# Mutating a minibinder against a DUF6455 family protein

The target is a DUF6455 family protein from Paracoccaceae.

Target sequence: MTHPLGDIRHHFMLSQSMAKVIGADLAHAVHEGRLSQQDWSDAVTRCRGCDWAQACEDWLVAQGEADAAAPATCANAALFRRLAS

Starting binder: DEEEEEEEEEELLEAFEKMVKKVVRKLRANGHPEAAKEAKDMLKDVIRSFIKSEVKKMKKVKNKEERKEYKELIRAEIKFQGGFMIKLFLNQ

In silico complex, binder last:
Amino acid sequence: MTHPLGDIRHHFMLSQSMAKVIGADLAHAVHEGRLSQQDWSDAVTRCRGCDWAQACEDWLVAQGEADAAAPATCANAALFRRLAS
Amino acid sequence: DEEEEEEEEEELLEAFEKMVKKVVRKLRANGHPEAAKEAKDMLKDVIRSFIKSEVKKMKKVKNKEERKEYKELIRAEIKFQGGFMIKLFLNQ
């Protein structure tokens, strides 16, 4: 749209960190059939289209040990809400 | 007890390394040698630390049968990350 997709390595790291911060258990979701490899690949690609990378990173650093909900501005907020429940 | 935990950890780390090699080979075979290098670095720089963290949690589980179940969850996650990584680069 107005700019190319963000750096793949950076957004992969952000997506992985977000899952940890919100307490999403990717291993159990995968094992139970609630998340596929394609689903997670699509999620990372969606993250790369997000304009919020810097703010997302700052937010993740600020969370510490709190079990937080993904911000509404996260391109994957709905996914993470579903995985965290 | 302690010897078994170390063997389980070694098996999982070896499985991780085998997964990385498979990802690299698959991406290279599909004509993406630059992606293969990037995927290798991403797996080693990001995912390895997550797996090590999960192994630490596994080693705290005292029940041997429960620990073995946790080991299989970690093994499944390793396979998942490999397949996901391949899809990530091939779907660019």
């Amino acid at each position: 749209m107005t700019h190319p997709l963000g750096d793949i390595r950076h957004h992969f790291m952000l997506s992985q960190s977000m899952a940890k911060v919100i307490g999403a258990d990717l291993a159990h979701a995968v094992h139970e059939g609630r998340l596929s490899q394609q689903d997670w690949s699509d999620a990372v690609t969606r993250c790369r289209g997000c304009d919020w990378a810097q703010a997302c990173e700052d937010w993740l650093v600020a969370q510490g040990e709190a079990d937080a909900a993904a911000p509404a501005t996260c391109a994957n907020a709905a996914l993470f809400r579903r995985l965290a429940s | 007890d302690e010897e078994e935990e170390e063997e389980e950890e070694e098996e999982l780390l070896e499985a991780f390394e085998k997964m990385v090699k498979k990802v690299v080979r698959k991406l290279r075979a599909n004509g993406h040698p630059e992606a293969a290098k990037e995927a290798k670095d991403m797996l080693k720089d990001v995912i390895r630390s997550f797996i090590k963290s999960e192994v630490k949690k596994m080693k705290k589980v005292k029940n041997k049968e429960e620990r073995k179940e946790y080991k299989e969850l970690i093994r499944a996650e390793i396979k998942f990350q490999g397949g996901f990584m391949i899809k990530l680069f091939l779907n660019q």

All structures and outcomes here are computed; none comes from a measurement.

## Design 1

What does Asp45→Ile + Leu73→Gly + Lys87→Gln do to the binder? Predicted affinity falls relative to the reference, the best design so far, which remains the starting sequence. Ile45 cannot keep the salt bridge to target Arg9, Gly73 leaves target His28, and Gln87 trades packing on target Gln37 and Gln38 for a hydrogen bond to the latter.

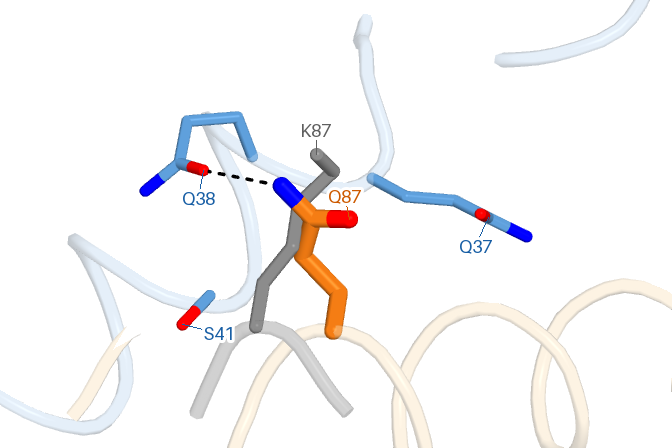
Lys87→Gln, with the old side chain gray, the new one orange, and target Gln37, Gln38 and Ser41 blue. Each close-up shows one of several predicted models, with close polar atoms joined by dashes; the discussion ignores those that don't recur across predictions.

## Design 2

How does Asp45→Gly + Leu88→Pro + Asn91→Glu fare? It is predicted to be strongly deleterious, and no reliable complex emerges. Plausibly, glycine sacrifices the salt bridge to target Arg9, while proline disturbs the helix where Leu88 meets target Ile8 and Val44.

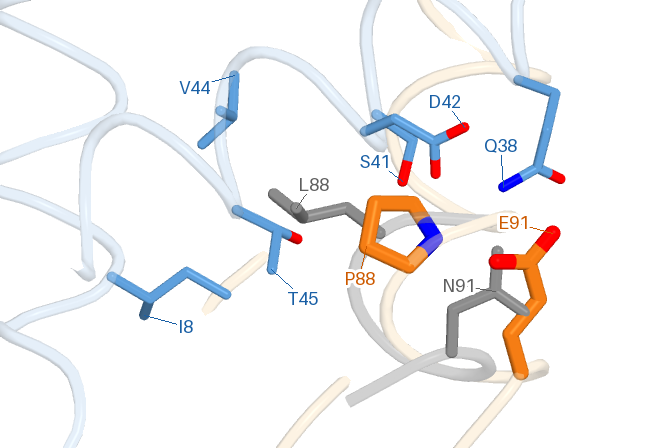
Leu88→Pro + Asn91→Glu, laid onto the earlier pose beside target Ile8, Gln38 and Val44.

## Design 3

What follows from Val46→Pro + Glu69→Lys + Gln81→His? Predicted affinity rises sharply, and this becomes the reference. Pro46 keeps target Phe12 and adds Met13, while binder Asp45 gains a backbone hydrogen bond to target Arg9. Binder Lys79 and Lys87 gain hydrogen bonds to target Gln37. Neither Lys69 nor His81 steadily touches the target. Proline may usefully stiffen the start of the third helix, though its effect is not isolated.

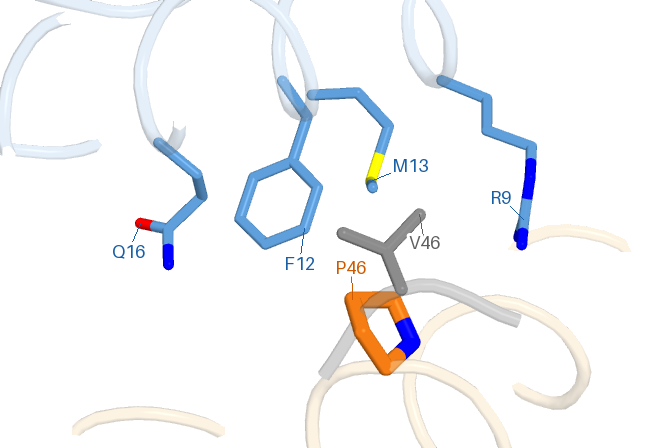
Val46→Pro beside target Arg9, Phe12, Met13 and Gln16.

## Design 4

Where does Ile47→Pro + Glu54→Asp + Phe84→Leu land? It scores far below the reference. Pro47 loses target Phe12, Leu84 misses target Val44, and Asp54 makes no lasting contact. A second consecutive proline may distort this region, since binder Met42 also loses target Ile8.

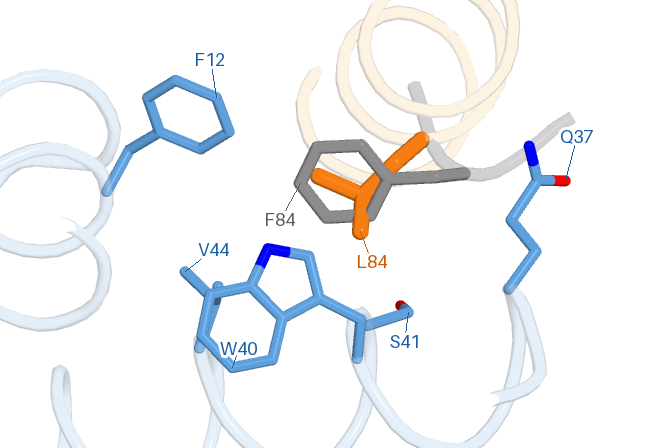
Phe84→Leu near target Phe12, Trp40, Ser41 and Val44.

## Design 5

What is the effect of Met42→Tyr + Ile47→Val + Gln92→Tyr? Predicted binding is greatly reduced, and the binder's placement is uncertain. In the reference, Met42 nestles against target Ile8, Arg9 and Phe12, where a rigid ring may fit poorly. Ile47's contact with target Phe12 and Gln92's hydrogen bond to target Arg48 are also at stake.

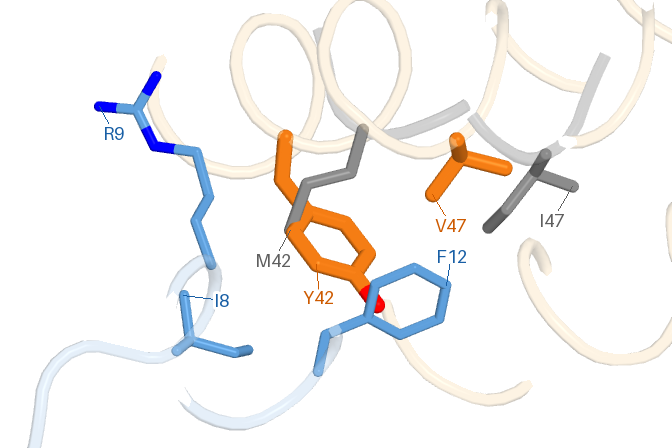
Met42→Tyr + Ile47→Val beside target Ile8, Arg9 and Phe12.

## Design 6

How does Phe50→Tyr + Phe80→Tyr + Phe89→Met compare? The combination is computed to be highly unfavorable. Tyr50 only grazes target Gln16, and Tyr80 loses target Leu35 and Ser36, while Met89 retains target Ile8. The added hydroxyls may be hard to accommodate in close packing.

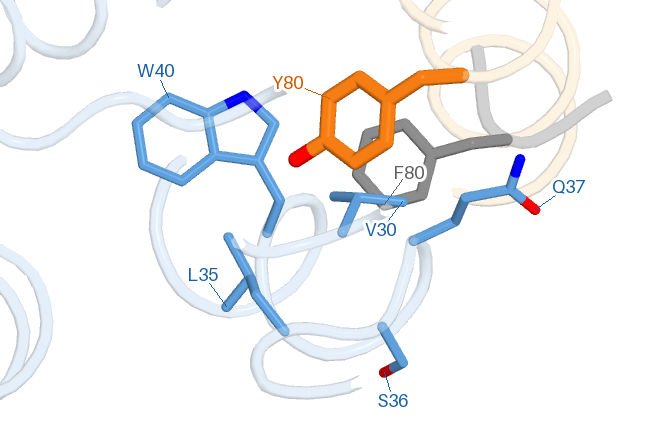
Phe80→Tyr among target Val30, Leu35, Ser36, Gln37 and Trp40.

## Design 7

What happens with Phe50→Val + Glu54→Leu + Lys87→Tyr? Predicted affinity falls steeply. The shorter Val50 loses target Gln16, and Leu54 finds no steady partner. Tyr87 shifts from target Gln37 toward Gln38 and Ser41, while binder Phe80 loses target Leu35.

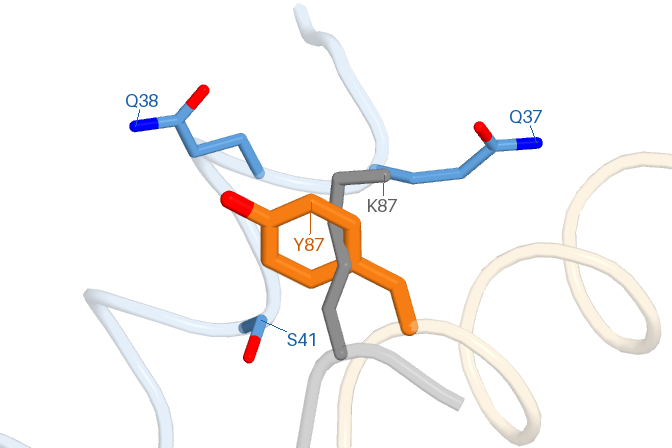
Lys87→Tyr near target Gln37, Gln38 and Ser41.

## Design 8

What comes of Pro46→Ile + Phe50→Met + Phe80→Asp? Together they are predicted to be very deleterious. Ile46 and Met50 preserve their predecessors' partners, but Asp80 keeps only target Val30, losing Leu35, Ser36, Gln37 and Trp40. A small charged group probably suits this largely nonpolar patch badly.

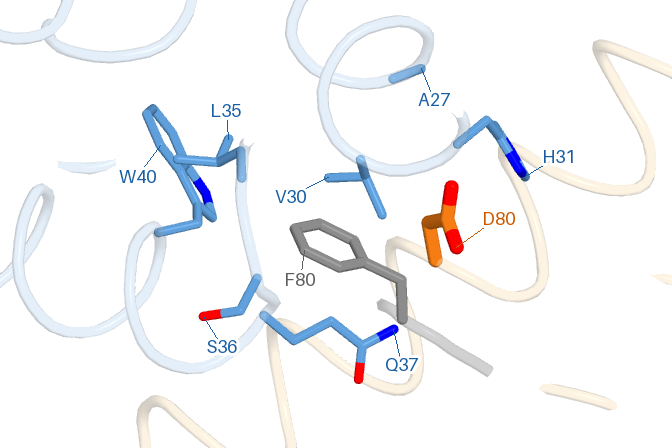
Phe80→Asp with target Val30, Leu35, Gln37 and Trp40.

## Design 9

How does Phe50→Met + Glu77→Asp + Asn91→Met perform? Predicted binding is reduced. Asp77, a carbon shorter than glutamate, loses the hydrogen bond and packing with target His31. Met50 merely brushes target Gln16, as Met91 does target Ser41.

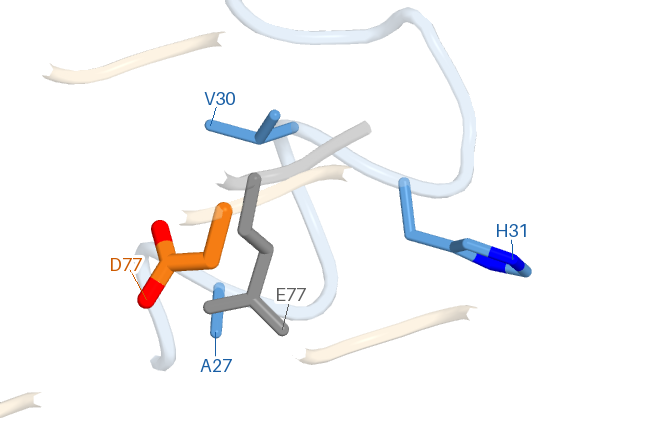
Glu77→Asp beside target Ala27, Val30 and His31.

## Design 10

What does Phe80→Lys + Gly83→Val + Gln92→Leu bring? It scores far below the reference, with no dependable bound arrangement. Lys80 would bring charge to the ring's site by target Val30 and Trp40, Val83 might crowd target Gln37, and Leu92's side chain cannot hydrogen-bond to target Arg48.

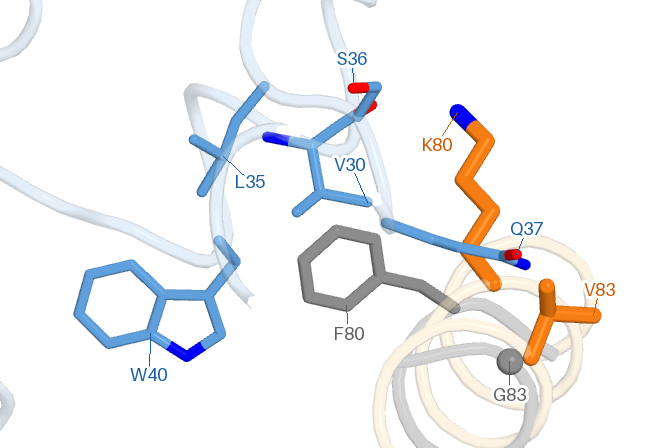
Phe80→Lys + Gly83→Val, laid onto the earlier pose near target Val30, Gln37 and Trp40.

## Design 11

Where does Phe50→Met + Leu73→Met + Lys87→Gln stand? It is computed to be unfavorable. Met50 moves from target Gln16 to Phe12, and Met73 has only a glancing contact with target His31. Gln87 keeps its packing but swaps a hydrogen bond to target Gln37 for one to the backbone of target Gln38.

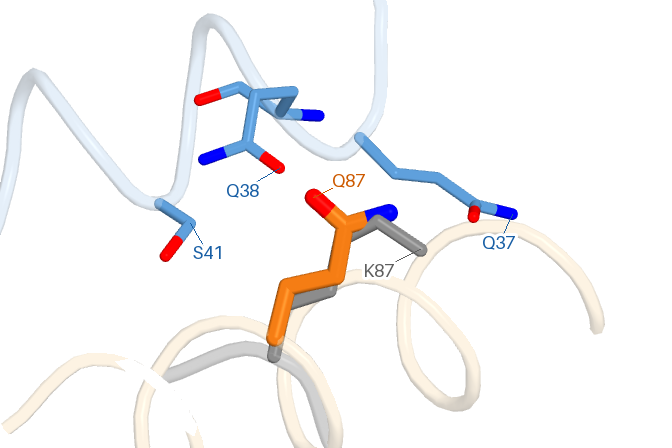
Lys87→Gln with target Gln37, Gln38 and Ser41.

## Design 12

How does Leu73→Phe + Phe80→Ala + Phe84→Trp turn out? Predicted affinity falls a long way, and the complex is too uncertain to assign contacts. Alanine removes the ring that lies against target Val30 and Trp40, and larger side chains at binder positions 73 and 84 apparently do not compensate.

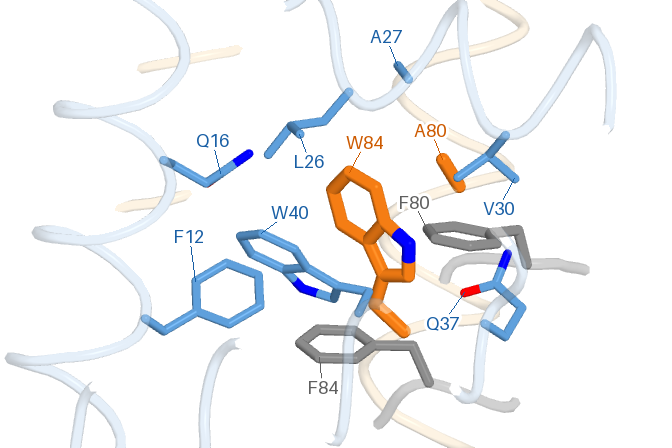
Phe80→Ala + Phe84→Trp near target Phe12, Val30, Gln37 and Trp40.

## Design 13

What happens with Leu73→Val + Glu77→Asn + Phe84→Val? Predicted binding is improved, and all three mutations pass into the new reference. Val73 adds target Ala27 and His28 to His31. Asn77 exchanges a hydrogen bond to target His31 for one to the backbone of target Ala27, and also meets Val30. Val84 keeps target Trp40 and gains Gln37, but gives up Phe12, Ser41 and Val44. Binder Phe50 and Glu54 now rest on target Ala27, suggesting that the smaller side chains together let the helices settle closer.

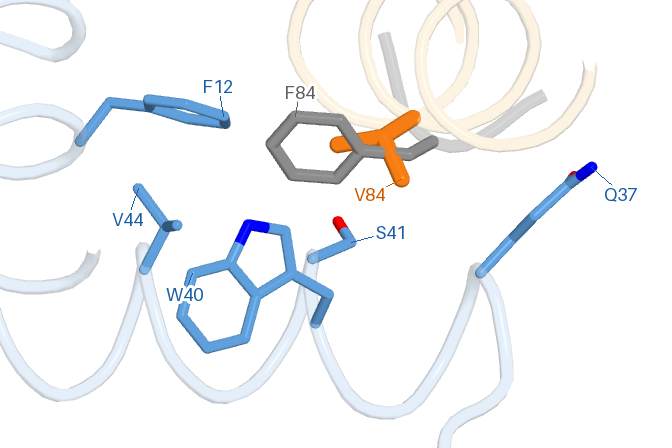
Phe84→Val beside target Phe12, Gln37, Trp40 and Val44.

## Design 14

How does Val73→Leu + Ala76→Pro + Lys87→Glu fare? This design scores below the reference. Leu73 keeps valine's partners, but Pro76 loosens the contact with target His31 and may bend its helix. Glu87 stops packing against target Gln38 and Ser41. Farther away, binder Asp45 loses its salt bridge and hydrogen bond to target Arg9.

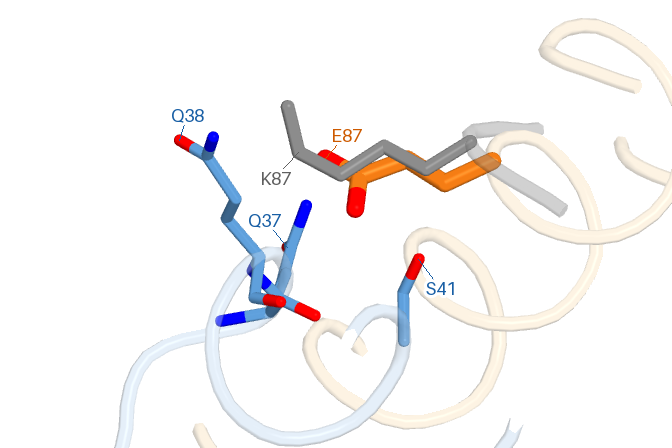
Lys87→Glu near target Gln37, Gln38 and Ser41.

## Design 15

What follows from Phe50→Ile + Glu72→Gly + Gln92→Asn? Predicted binding is essentially unchanged, so the reference stays. Ile50 holds target Gln16 while trading Ala27 for Phe12. Gly72, like the glutamate before it, only skims target His31. Asn92 gains a hydrogen bond to target Arg48, with no net benefit for the design.

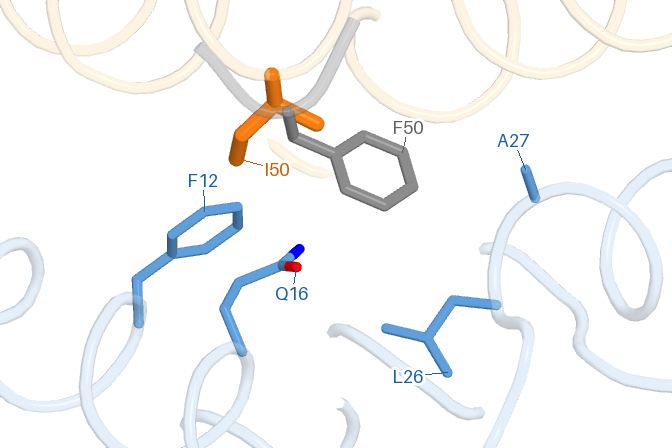
Phe50→Ile among target Phe12, Gln16, Leu26 and Ala27.

## Design 16

What is the effect of Glu34→Asp + Lys87→Arg + Gln92→Asn? The set is predicted to be about neutral and is not kept. Arg87 preserves lysine's charge and partners, adding a hydrogen bond to target Gln37. Binder positions 34 and 92 have no persistent target contact before or after.

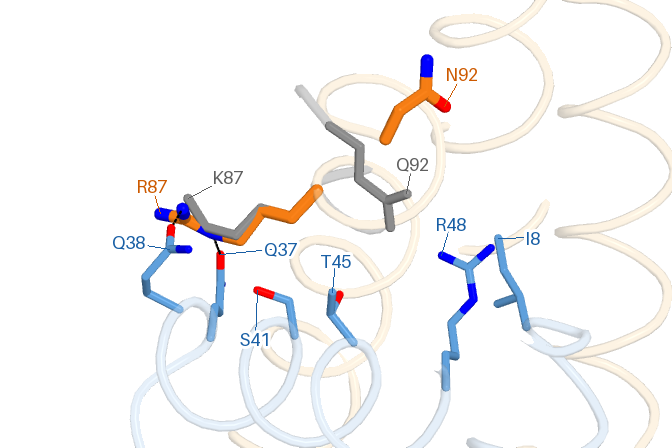
Lys87→Arg + Gln92→Asn with target Gln37, Gln38, Ser41 and Arg48.

## What the predictions favor

Design 13 is the best overall and scores far above the start. It carries Val46→Pro + Glu69→Lys + Leu73→Val + Glu77→Asn + Gln81→His + Phe84→Val, and its interface is modelled with confidence.

Final binder: DEEEEEEEEEELLEAFEKMVKKVVRKLRANGHPEAAKEAKDMLKDPIRSFIKSEVKKMKKVKNKEERKKYKEVIRANIKFHGGVMIKLFLNQ

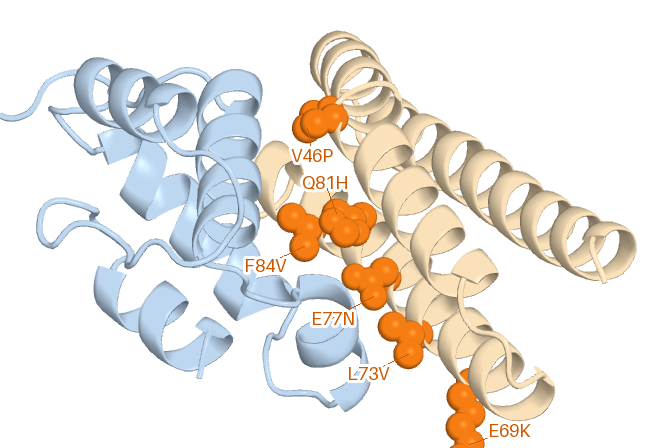
The final complex, with the target pale blue, the binder pale orange, and side chains that differ from the start as orange spheres.

Because mutations always come in groups, preferences at single positions are inferences. The clearest is for binder Phe80, against target Val30, Leu35, Ser36, Gln37 and Trp40. Every design with tyrosine, aspartate, lysine or alanine there scores far below its reference.

The predictions also favor nonpolar cover for target Ile8, Phe12, Met13 and Val44, supplied by binder Met42, Pro46, Ile47, Met85, Leu88 and Phe89, alongside an acidic Asp45 paired with target Arg9. Binder position 50 accepts phenylalanine or isoleucine against target Gln16. Position 87 suits lysine or arginine beside target Gln37 and Gln38, whereas glutamine, tyrosine and glutamate appear only in designs with reduced predicted binding. The binder's compact Val73, Asn77 and Val84 are favored as a set, with asparagine bonding to the target backbone.

The predictions argue against replacing Phe80, breaking the salt bridge to target Arg9, or placing proline at binder positions 47, 76 or 88. Proline appears in a favorable change only at position 46, where a helix begins.